User: The target is an F5/8 type C domain-containing protein from Nitrosopumilus sp., possibly just one domain of it, and the binder is an antibody Fv.

Target sequence: MENNDHGSEINWVEVIKKEARGYNDIDLGEVQHIDKESITTQKGNINKDRFYIPKKFVQRFDGNTLWFTLTSEDLNLYKIDKDR

Starting design: VH: EVQLQESGPSLVKPSQTLSLTCSVTGDSVTGSKRSWIRKFPGNKLEYMGYINPFGGTEYHPSLKSRISITRDTSKNQYYLQLNSVTTEDTATYYCASGILSVWGAGTTVTVSS VL: DIVLTQSPATLSVTPGDSVSLSCRASQSVEQLLHWYQQKSHESPRLLIKYAELRESGIPSRFSGSGSGTDFTLSINSVETEDFGMYFCQQSNGLISTFGGGTKLEIK

Folding the sequences together gives this model.
Amino acid sequence: MENNDHGSEINWVEVIKKEARGYNDIDLGEVQHIDKESITTQKGNINKDRFYIPKKFVQRFDGNTLWFTLTSEDLNLYKIDKDR
Amino acid sequence: EVQLQESGPSLVKPSQTLSLTCSVTGDSVTGSKRSWIRKFPGNKLEYMGYINPFGGTEYHPSLKSRISITRDTSKNQYYLQLNSVTTEDTATYYCASGILSVWGAGTTVTVSS
Amino acid sequence: DIVLTQSPATLSVTPGDSVSLSCRASQSVEQLLHWYQQKSHESPRLLIKYAELRESGIPSRFSGSGSGTDFTLSINSVETEDFGMYFCQQSNGLISTFGGGTKLEIK
Repeated sequence: MENNDHGSEINWVEVIKKEARGYNDIDLGEVQHIDKESITTQKGNINKDRFYIPKKFVQRFDGNTLWFTLTSEDLNLYKIDKDR
Repeated sequence: EVQLQESGPSLVKPSQTLSLTCSVTGDSVTGSKRSWIRKFPGNKLEYMGYINPFGGTEYHPSLKSRISITRDTSKNQYYLQLNSVTTEDTATYYCASGILSVWGAGTTVTVSS
Repeated sequence: DIVLTQSPATLSVTPGDSVSLSCRASQSVEQLLHWYQQKSHESPRLLIKYAELRESGIPSRFSGSGSGTDFTLSINSVETEDFGMYFCQQSNGLISTFGGGTKLEIK
């Protein structure tokens, strides 16, 4: 029995520069970089907050927004250190 | 913007440890995945491994027993250590970042007695 | 390891010719396939990322296509500055790998 195509494989070309949102619509900024295990997002223009988020937290891509199951409690766990 | 520069010895004797430094400017060393790649004589590229923004590492399986990638955030540098080198480790070594969008100039290391 | 097989190994052309370079993966890499140019005595230069997205500053004569296991880099109207080595690289495996390269040389 062939596996059906639930939700389709994400087209990563379309995801670059798209909005990234967490659980309960938490703003994670825009998708910057994608590799096998992680997605980098960046929020803000002046104080740029960057996140390095495991792909296991990807819920879906709806054509405009890459949705993550990342909660507000977990946000700091995946924030890249900004002390520069 | 982001710049990478390799430094270290150009000649290492067999059985010794090769140690290289990548100096990062224009970004924090923790700001991106930081990689080491080498190019062998004959134009073959090998991805050696990386250190991610949180300090996690992954290494090429053939190197896993003798490679270490580390960093120093106070110096904004990351490092390659390759133990027990042989002449087959003679290569040009590059540091690179992100999806390998930024590369250092490369440093040629010869392993010879 | 995900093996990337590039063909042909060498491509001899006259400036103005249009060419296609092939990269085939031993298993799907989705769209996480990238193309680099390396000229003599220089570092690799990213040309195409995620199979088809041109990096900033790369001339429009370079284009990429493919998904899964079969990928192509196209150069429309090769210029003298384009001669050198071309590598594909996948970032879908636990560890990244490179293809063996295609040498683009003047005929």

With the heavy chain (HC), light chain (LC) and target each numbered sequentially, where does the antibody sit?

Model: The site combines helical target residues (W12, V13, K55, L77, Y78), strand residues (Q32, H33, I34, R50, Y52) and loop residues, including N11, I16, D35 to E37 and K79 to D81. At the start, HC D27 and HC K33 form salt bridges with target R50 and D35, respectively. All structures and binding effects here are evaluated in silico, not measured.

User: Call the best design so far the template, beginning with this one. What is the impact of LC L53D on binding strength?

Model: Predicted binding strength drops sharply, so the template stays. LC L53, in CDR-L2, lies against target V13 and I16, whereas the aspartate design cannot be placed reliably on the target. A charged carboxylate is probably a poor partner for these hydrocarbon side chains.

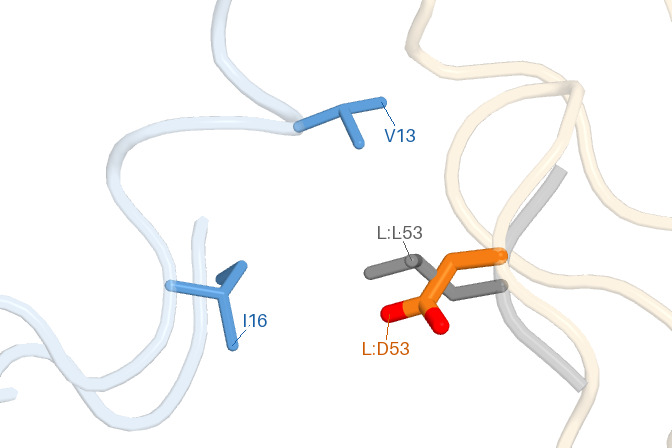
LC L53D beside target V13 and I16, with the old side chain gray, the new one orange and target residues blue. Dashes in these pictures mark polar contacts in a single prediction; the description keeps to bonds found in a majority of the models.

User: Label HC F54W as a gain, a loss or neutral for binding.

Model: A predicted loss, and it is not kept. HC F54, in CDR-H2, touches target Y52, Y78, K79 and I80. Tryptophan keeps the tyrosines but loses K79 and I80, suggesting that the larger ring fits this surface less well.

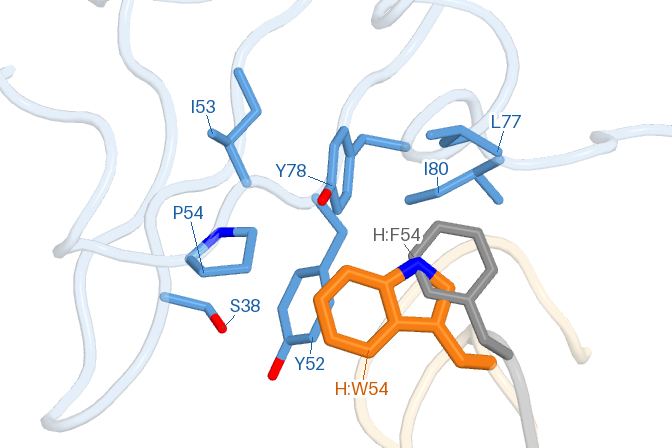
HC F54W with target residues including Y52, Y78 and I80.

User: My colleague thinks HC P53V/LC L53I binds more poorly than the template. Is that true?

Model: Yes, far more poorly in the prediction, so both mutations are dropped. HC P53 rests on target Y52 and I80, and LC L53 on target V13 and I16. With both replaced, no dependable binding arrangement emerges. The new residues are still hydrophobic, so their branched shapes may matter, but this design cannot show which mutation is responsible.

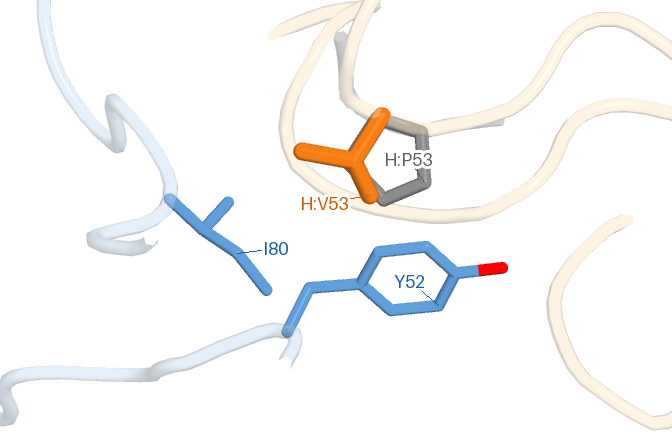
HC P53V with target Y52 and I80.

User: Does HC N52F strengthen the hold on the target?

Model: No, modelled binding gets much weaker, and the template is unchanged. HC N52 sits against target Y52. Phenylalanine might seem a natural partner for tyrosine, yet the position of the antibody becomes uncertain. There may be too little room for a ring at this point in CDR-H2.

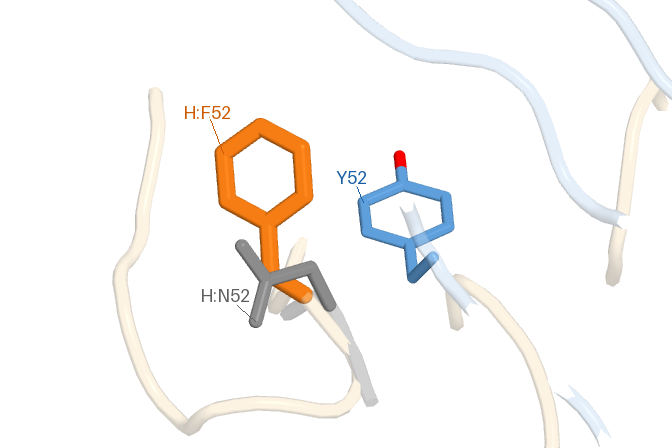
HC N52F with target Y52.

User: How does LC S91D affect binding strength?

Model: Predicted binding strength increases, and this design becomes the template. LC S91, in CDR-L3, makes a backbone-to-backbone hydrogen bond with target K36. Aspartate keeps it and adds contact with target D35, while LC Q31 gains contact with target N11. The extra packing may outweigh the expected repulsion between the neighboring aspartates.

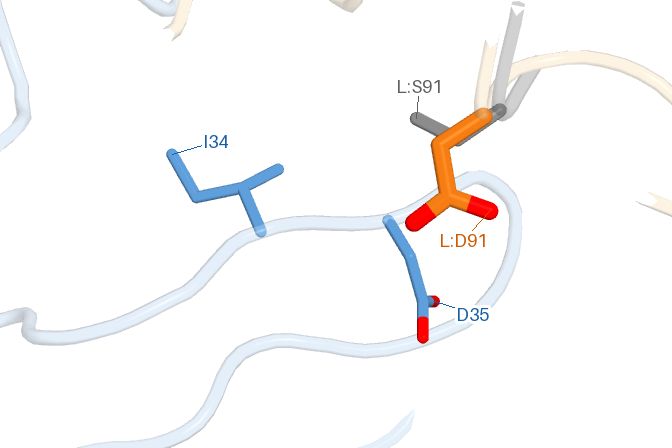
LC S91D with target I34 and D35.

User: Is LC E52Q a gain, a loss or neutral?

Model: Neutral in the prediction, so it is not adopted. Glutamate and glutamine both lean on target V13 from this CDR-L2 position. They are similar in size, and the contact appears not to need the charge.

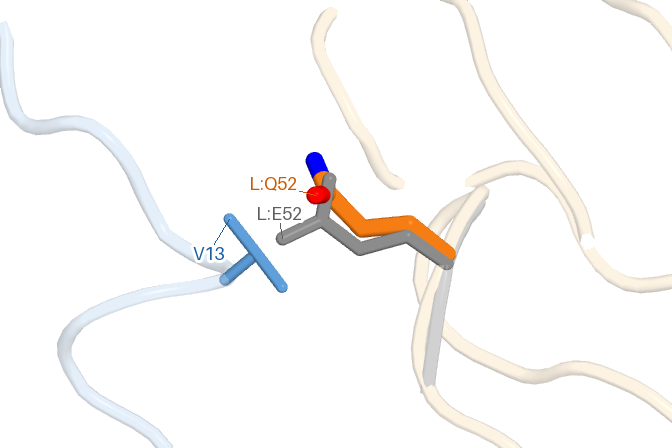
LC E52Q with target V13.

User: Is my colleague right that HC P53I binds more poorly than the template?

Model: Yes, it is predicted to bind far more poorly, and proline stays. HC P53 nestles against target Y52 and I80, but isoleucine leaves the complex without a reliable arrangement. Since this mutation stands alone, the position itself is sensitive. Proline's compact ring or its restraint on the backbone may be what CDR-H2 needs.

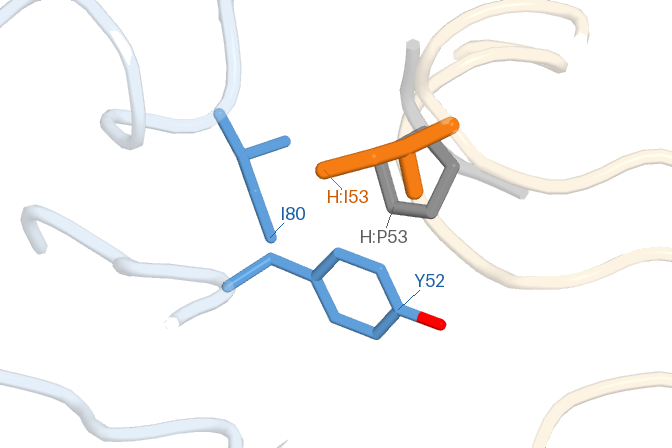
HC P53I with target Y52 and I80.

User: Does HC I99L tighten binding?

Model: No, computed binding stays roughly where it is, as does the template. HC I99, in CDR-H3, packs against target H33, while leucine only grazes it. That hydrophobic contact seems to contribute little.

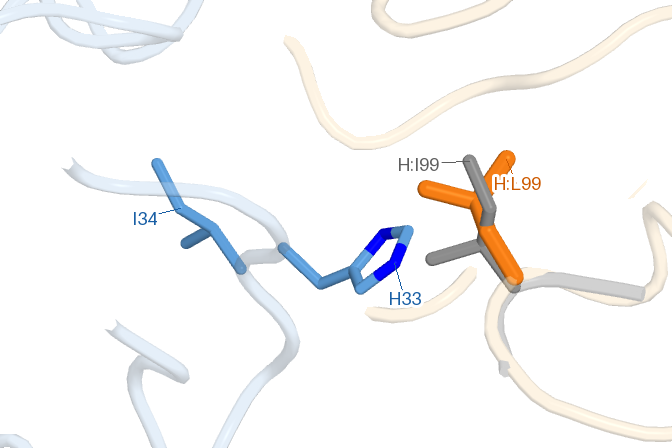
HC I99L with target H33 and I34.

User: What does LC Q31D do to binding strength?

Model: Predicted binding strength falls a long way, so glutamine stays. LC Q31, in CDR-L1, touches target N11 and hydrogen-bonds to the backbone of target W12. Aspartate contacts W12 and bonds to the backbone of both W12 and V13, but the N11 contact disappears, the antibody shifts, and LC L32 loses target I34. The shorter side chain may make its bonds at the expense of the surrounding fit.

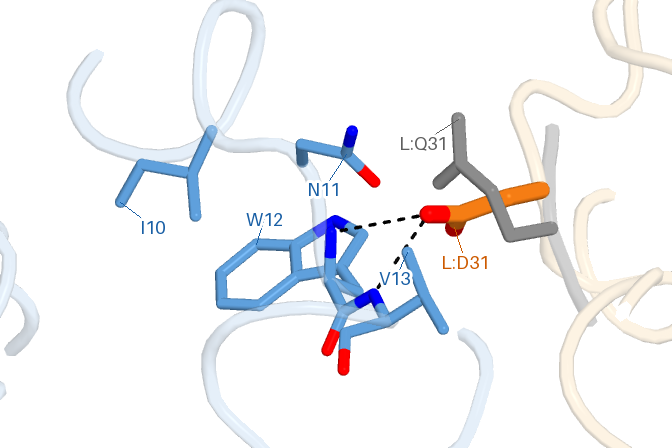
LC Q31D with target I10, N11, W12 and V13.

User: How would you label HC F54Y: gain, loss or neutral?

Model: A modelled loss, so it is set aside. In this template, HC F54 touches target Y52, Y78 and K79. Tyrosine keeps the first two and adds a hydrogen bond to the backbone of target Y52, but loses K79, as tryptophan does. The new bond apparently does not compensate for the altered packing.

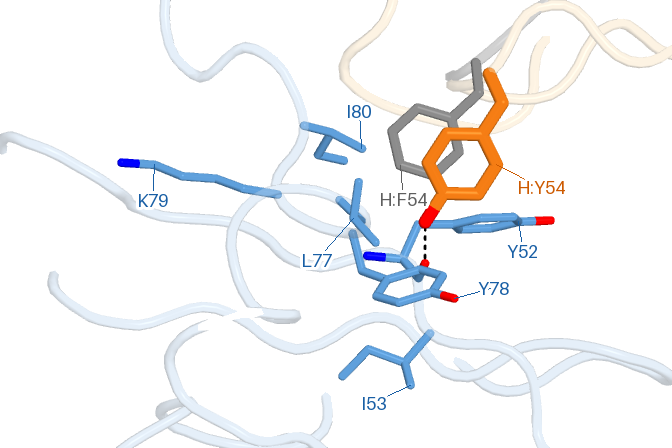
HC F54Y with target residues including Y52, Y78 and K79.

User: My colleague expects HC I99N to bind more poorly than the template. What is your opinion?

Model: No, it is predicted to bind more strongly, and it joins LC S91D in the template. Asparagine lies against target H33 just as isoleucine does, so the contacts do not explain the gain. A polar amide may suit the histidine's surroundings better.

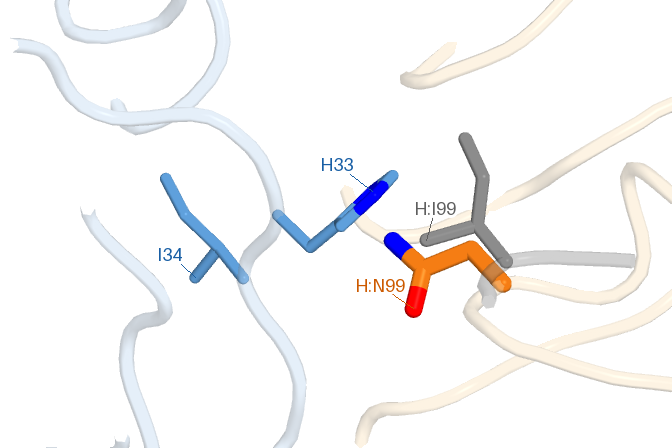
HC I99N with target H33 and I34.

User: Does HC T30N give a firmer hold?

Model: No, predicted binding is about the same, and threonine stays. Either residue at this CDR-H1 position only brushes target I80 and D81, so the exchange changes little at the interface.

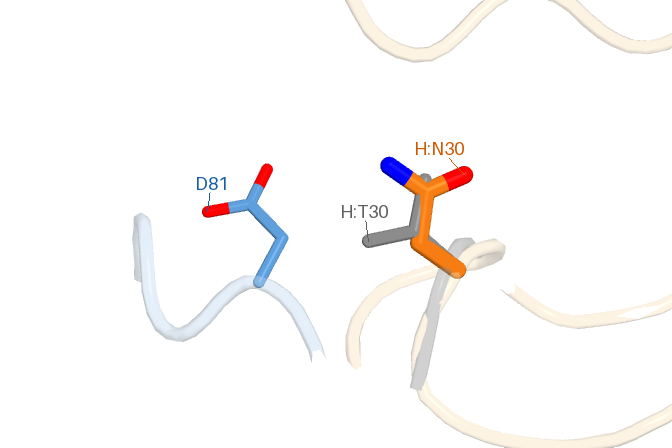
HC T30N with target D81.

User: What is the impact of LC E52Q/G93S?

Model: Computed binding strength increases, and both mutations enter the template. LC Q52 keeps the contact with target V13, and LC S93, in CDR-L3, skims target K36 as glycine does. The new contact is next door, between LC L94 and target E37. Serine may steady that loop, but it is not tested alone, and LC E52Q is neutral only on an earlier template, so the credit belongs to the pair.

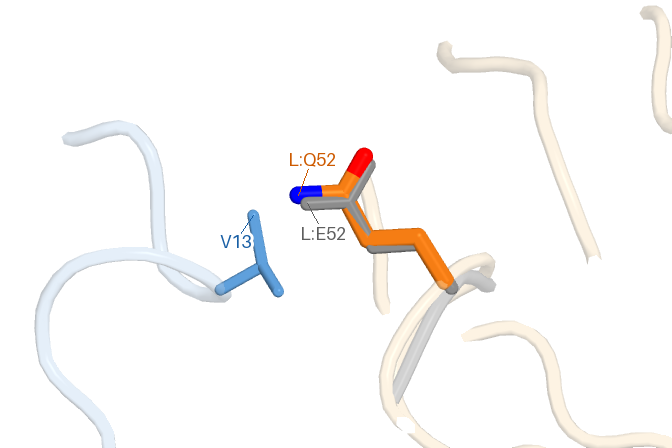
LC E52Q with target V13.

User: On this template, is HC T30N a gain, a loss or neutral?

Model: Neutral again in the prediction, and it is left out. Here HC T30 hydrogen-bonds to target D81. Asparagine trades that bond for faint contacts with target I80, D81, K82 and R84, while HC F54 regains target I80. These changes may offset each other.

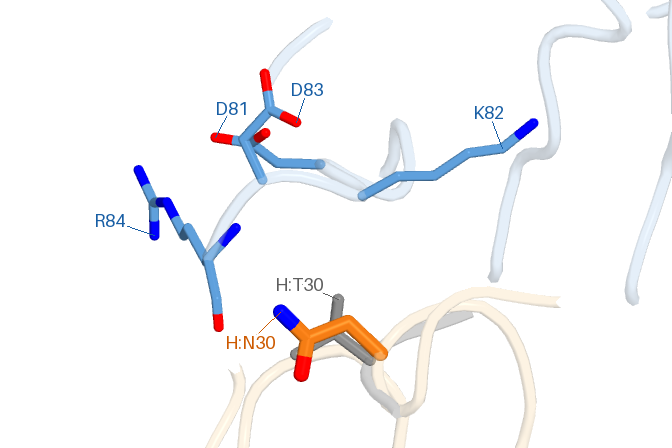
HC T30N with target D81, K82, D83 and R84.

User: Does LC Y50H/S93N bind more poorly than the template, as my colleague believes?

Model: Yes, modelled binding is far weaker, and neither mutation is kept. LC Y50, in CDR-L2, covers target V13, I16 and I34 and hydrogen-bonds to the I34 backbone. Histidine retains the bond and I16 but loses the packing on V13 and I34. LC N93, like serine, hardly reaches target K36. Reduced hydrophobic cover is a plausible cause, though the mutations are not separated.

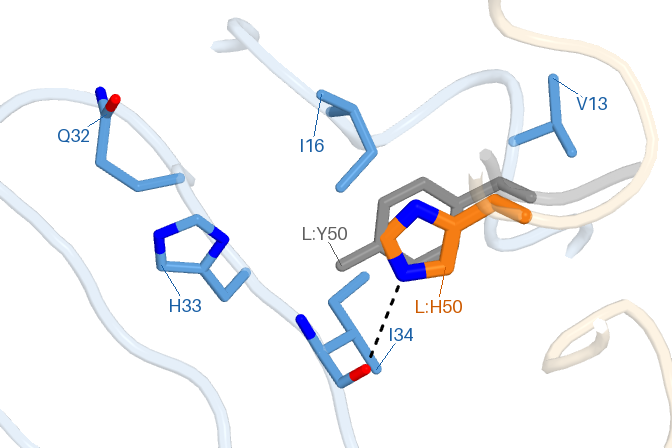
LC Y50H with target residues including V13, I16 and I34.

User: Does HC N52W/N99S strengthen binding?

Model: No, it is expected to get much weaker, so the template stands. HC N52 touches target Y52, whereas tryptophan finds no lasting target contact. HC S99 still meets target H33, and HC F54 picks up target I80. The result echoes HC N52F and suggests trouble with bulk there, although the serine may also contribute.

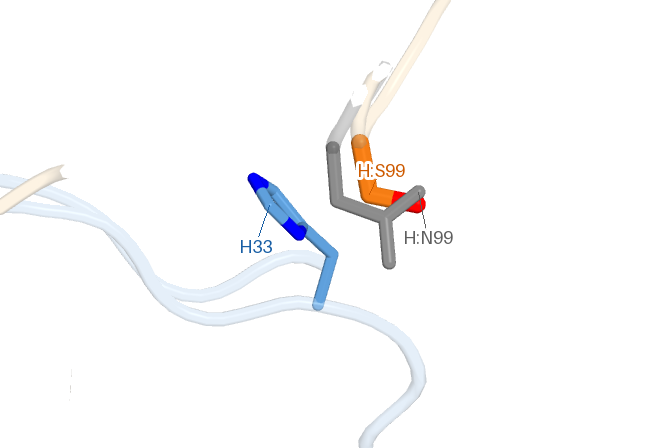
HC N99S with target H33.

User: How does binding strength respond to HC F54Q/N99T?

Model: It decreases in the prediction, and the pair is dropped. Glutamine at HC 54 keeps target Y52 but gives up Y78 and K79, while HC T99 preserves the contact with target H33. Losing the phenyl ring's packing would fit the other mutations at HC 54, but the threonine's share is unknown.

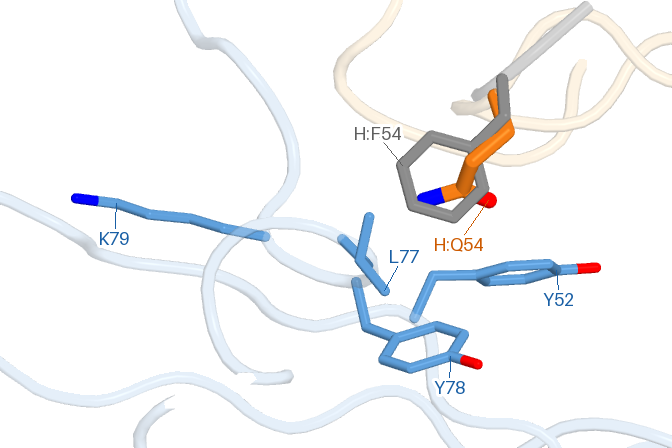
HC F54Q with target Y52, L77, Y78 and K79.

User: Would you call HC S32G a gain, a loss or neutral?

Model: Neutral, as computed, so serine stays. Neither residue at this CDR-H1 position contacts the target consistently. Neighboring HC K33 gains contact with target Y52, without a clear predicted benefit.

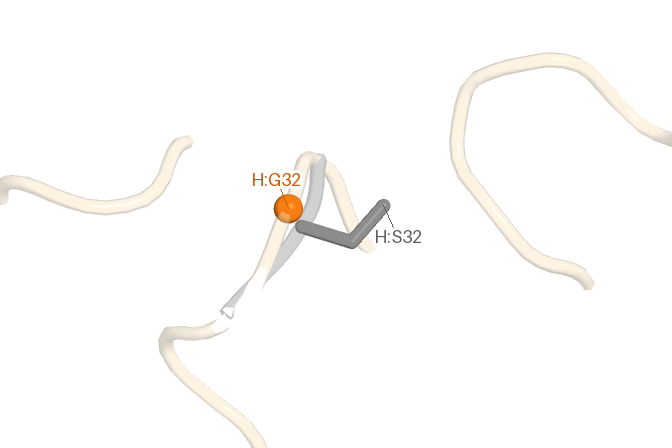
HC S32G, with no target residue close enough to be drawn.

User: Which design is best overall?

Model: The one carrying HC I99N and LC E52Q/S91D/G93S. It is predicted to bind far better than the starting design, with a confidently modelled interface.

Final design: VH: EVQLQESGPSLVKPSQTLSLTCSVTGDSVTGSKRSWIRKFPGNKLEYMGYINPFGGTEYHPSLKSRISITRDTSKNQYYLQLNSVTTEDTATYYCASGNLSVWGAGTTVTVSS VL: DIVLTQSPATLSVTPGDSVSLSCRASQSVEQLLHWYQQKSHESPRLLIKYAQLRESGIPSRFSGSGSGTDFTLSINSVETEDFGMYFCQQDNSLISTFGGGTKLEIK

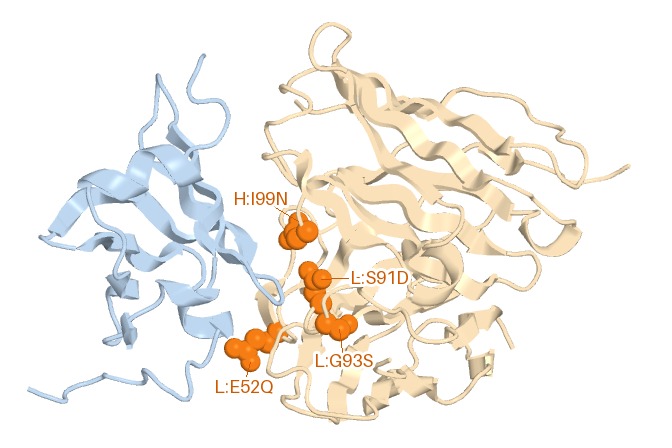
The whole final complex, with the target pale blue, the binder pale orange and side chains that differ from the start as orange spheres.

User: What does this target want from a binder?

Model: The predictions favor close packing on two patches. Target V13, I16 and I34 suit the aromatic ring of LC Y50, with hydrophobic LC L53 alongside. Target Y52, Y78, K79 and I80 suit a compact HC N52, proline at HC 53 and a plain phenyl ring at HC 54.

Around these patches, the predictions favor the longer, neutral LC Q31 near target N11 and W12, polar HC N99 at target H33, aspartate at LC 91 despite nearby target D35, and LC Q52 together with LC S93. The salt bridges from HC D27 and K33 to target R50 and D35 persist, though no mutation tests them. HC 30, HC 32 and LC 52 tolerate the single mutations tried.

The changes to avoid are large rings at HC 52, branched replacements for HC P53, bigger or more polar residues at HC 54, and aspartate at LC 31 or LC 53. Shrinking LC Y50 also looks risky. On this surface, the predictions do not favor an extra hydrogen bond that comes at the cost of existing packing.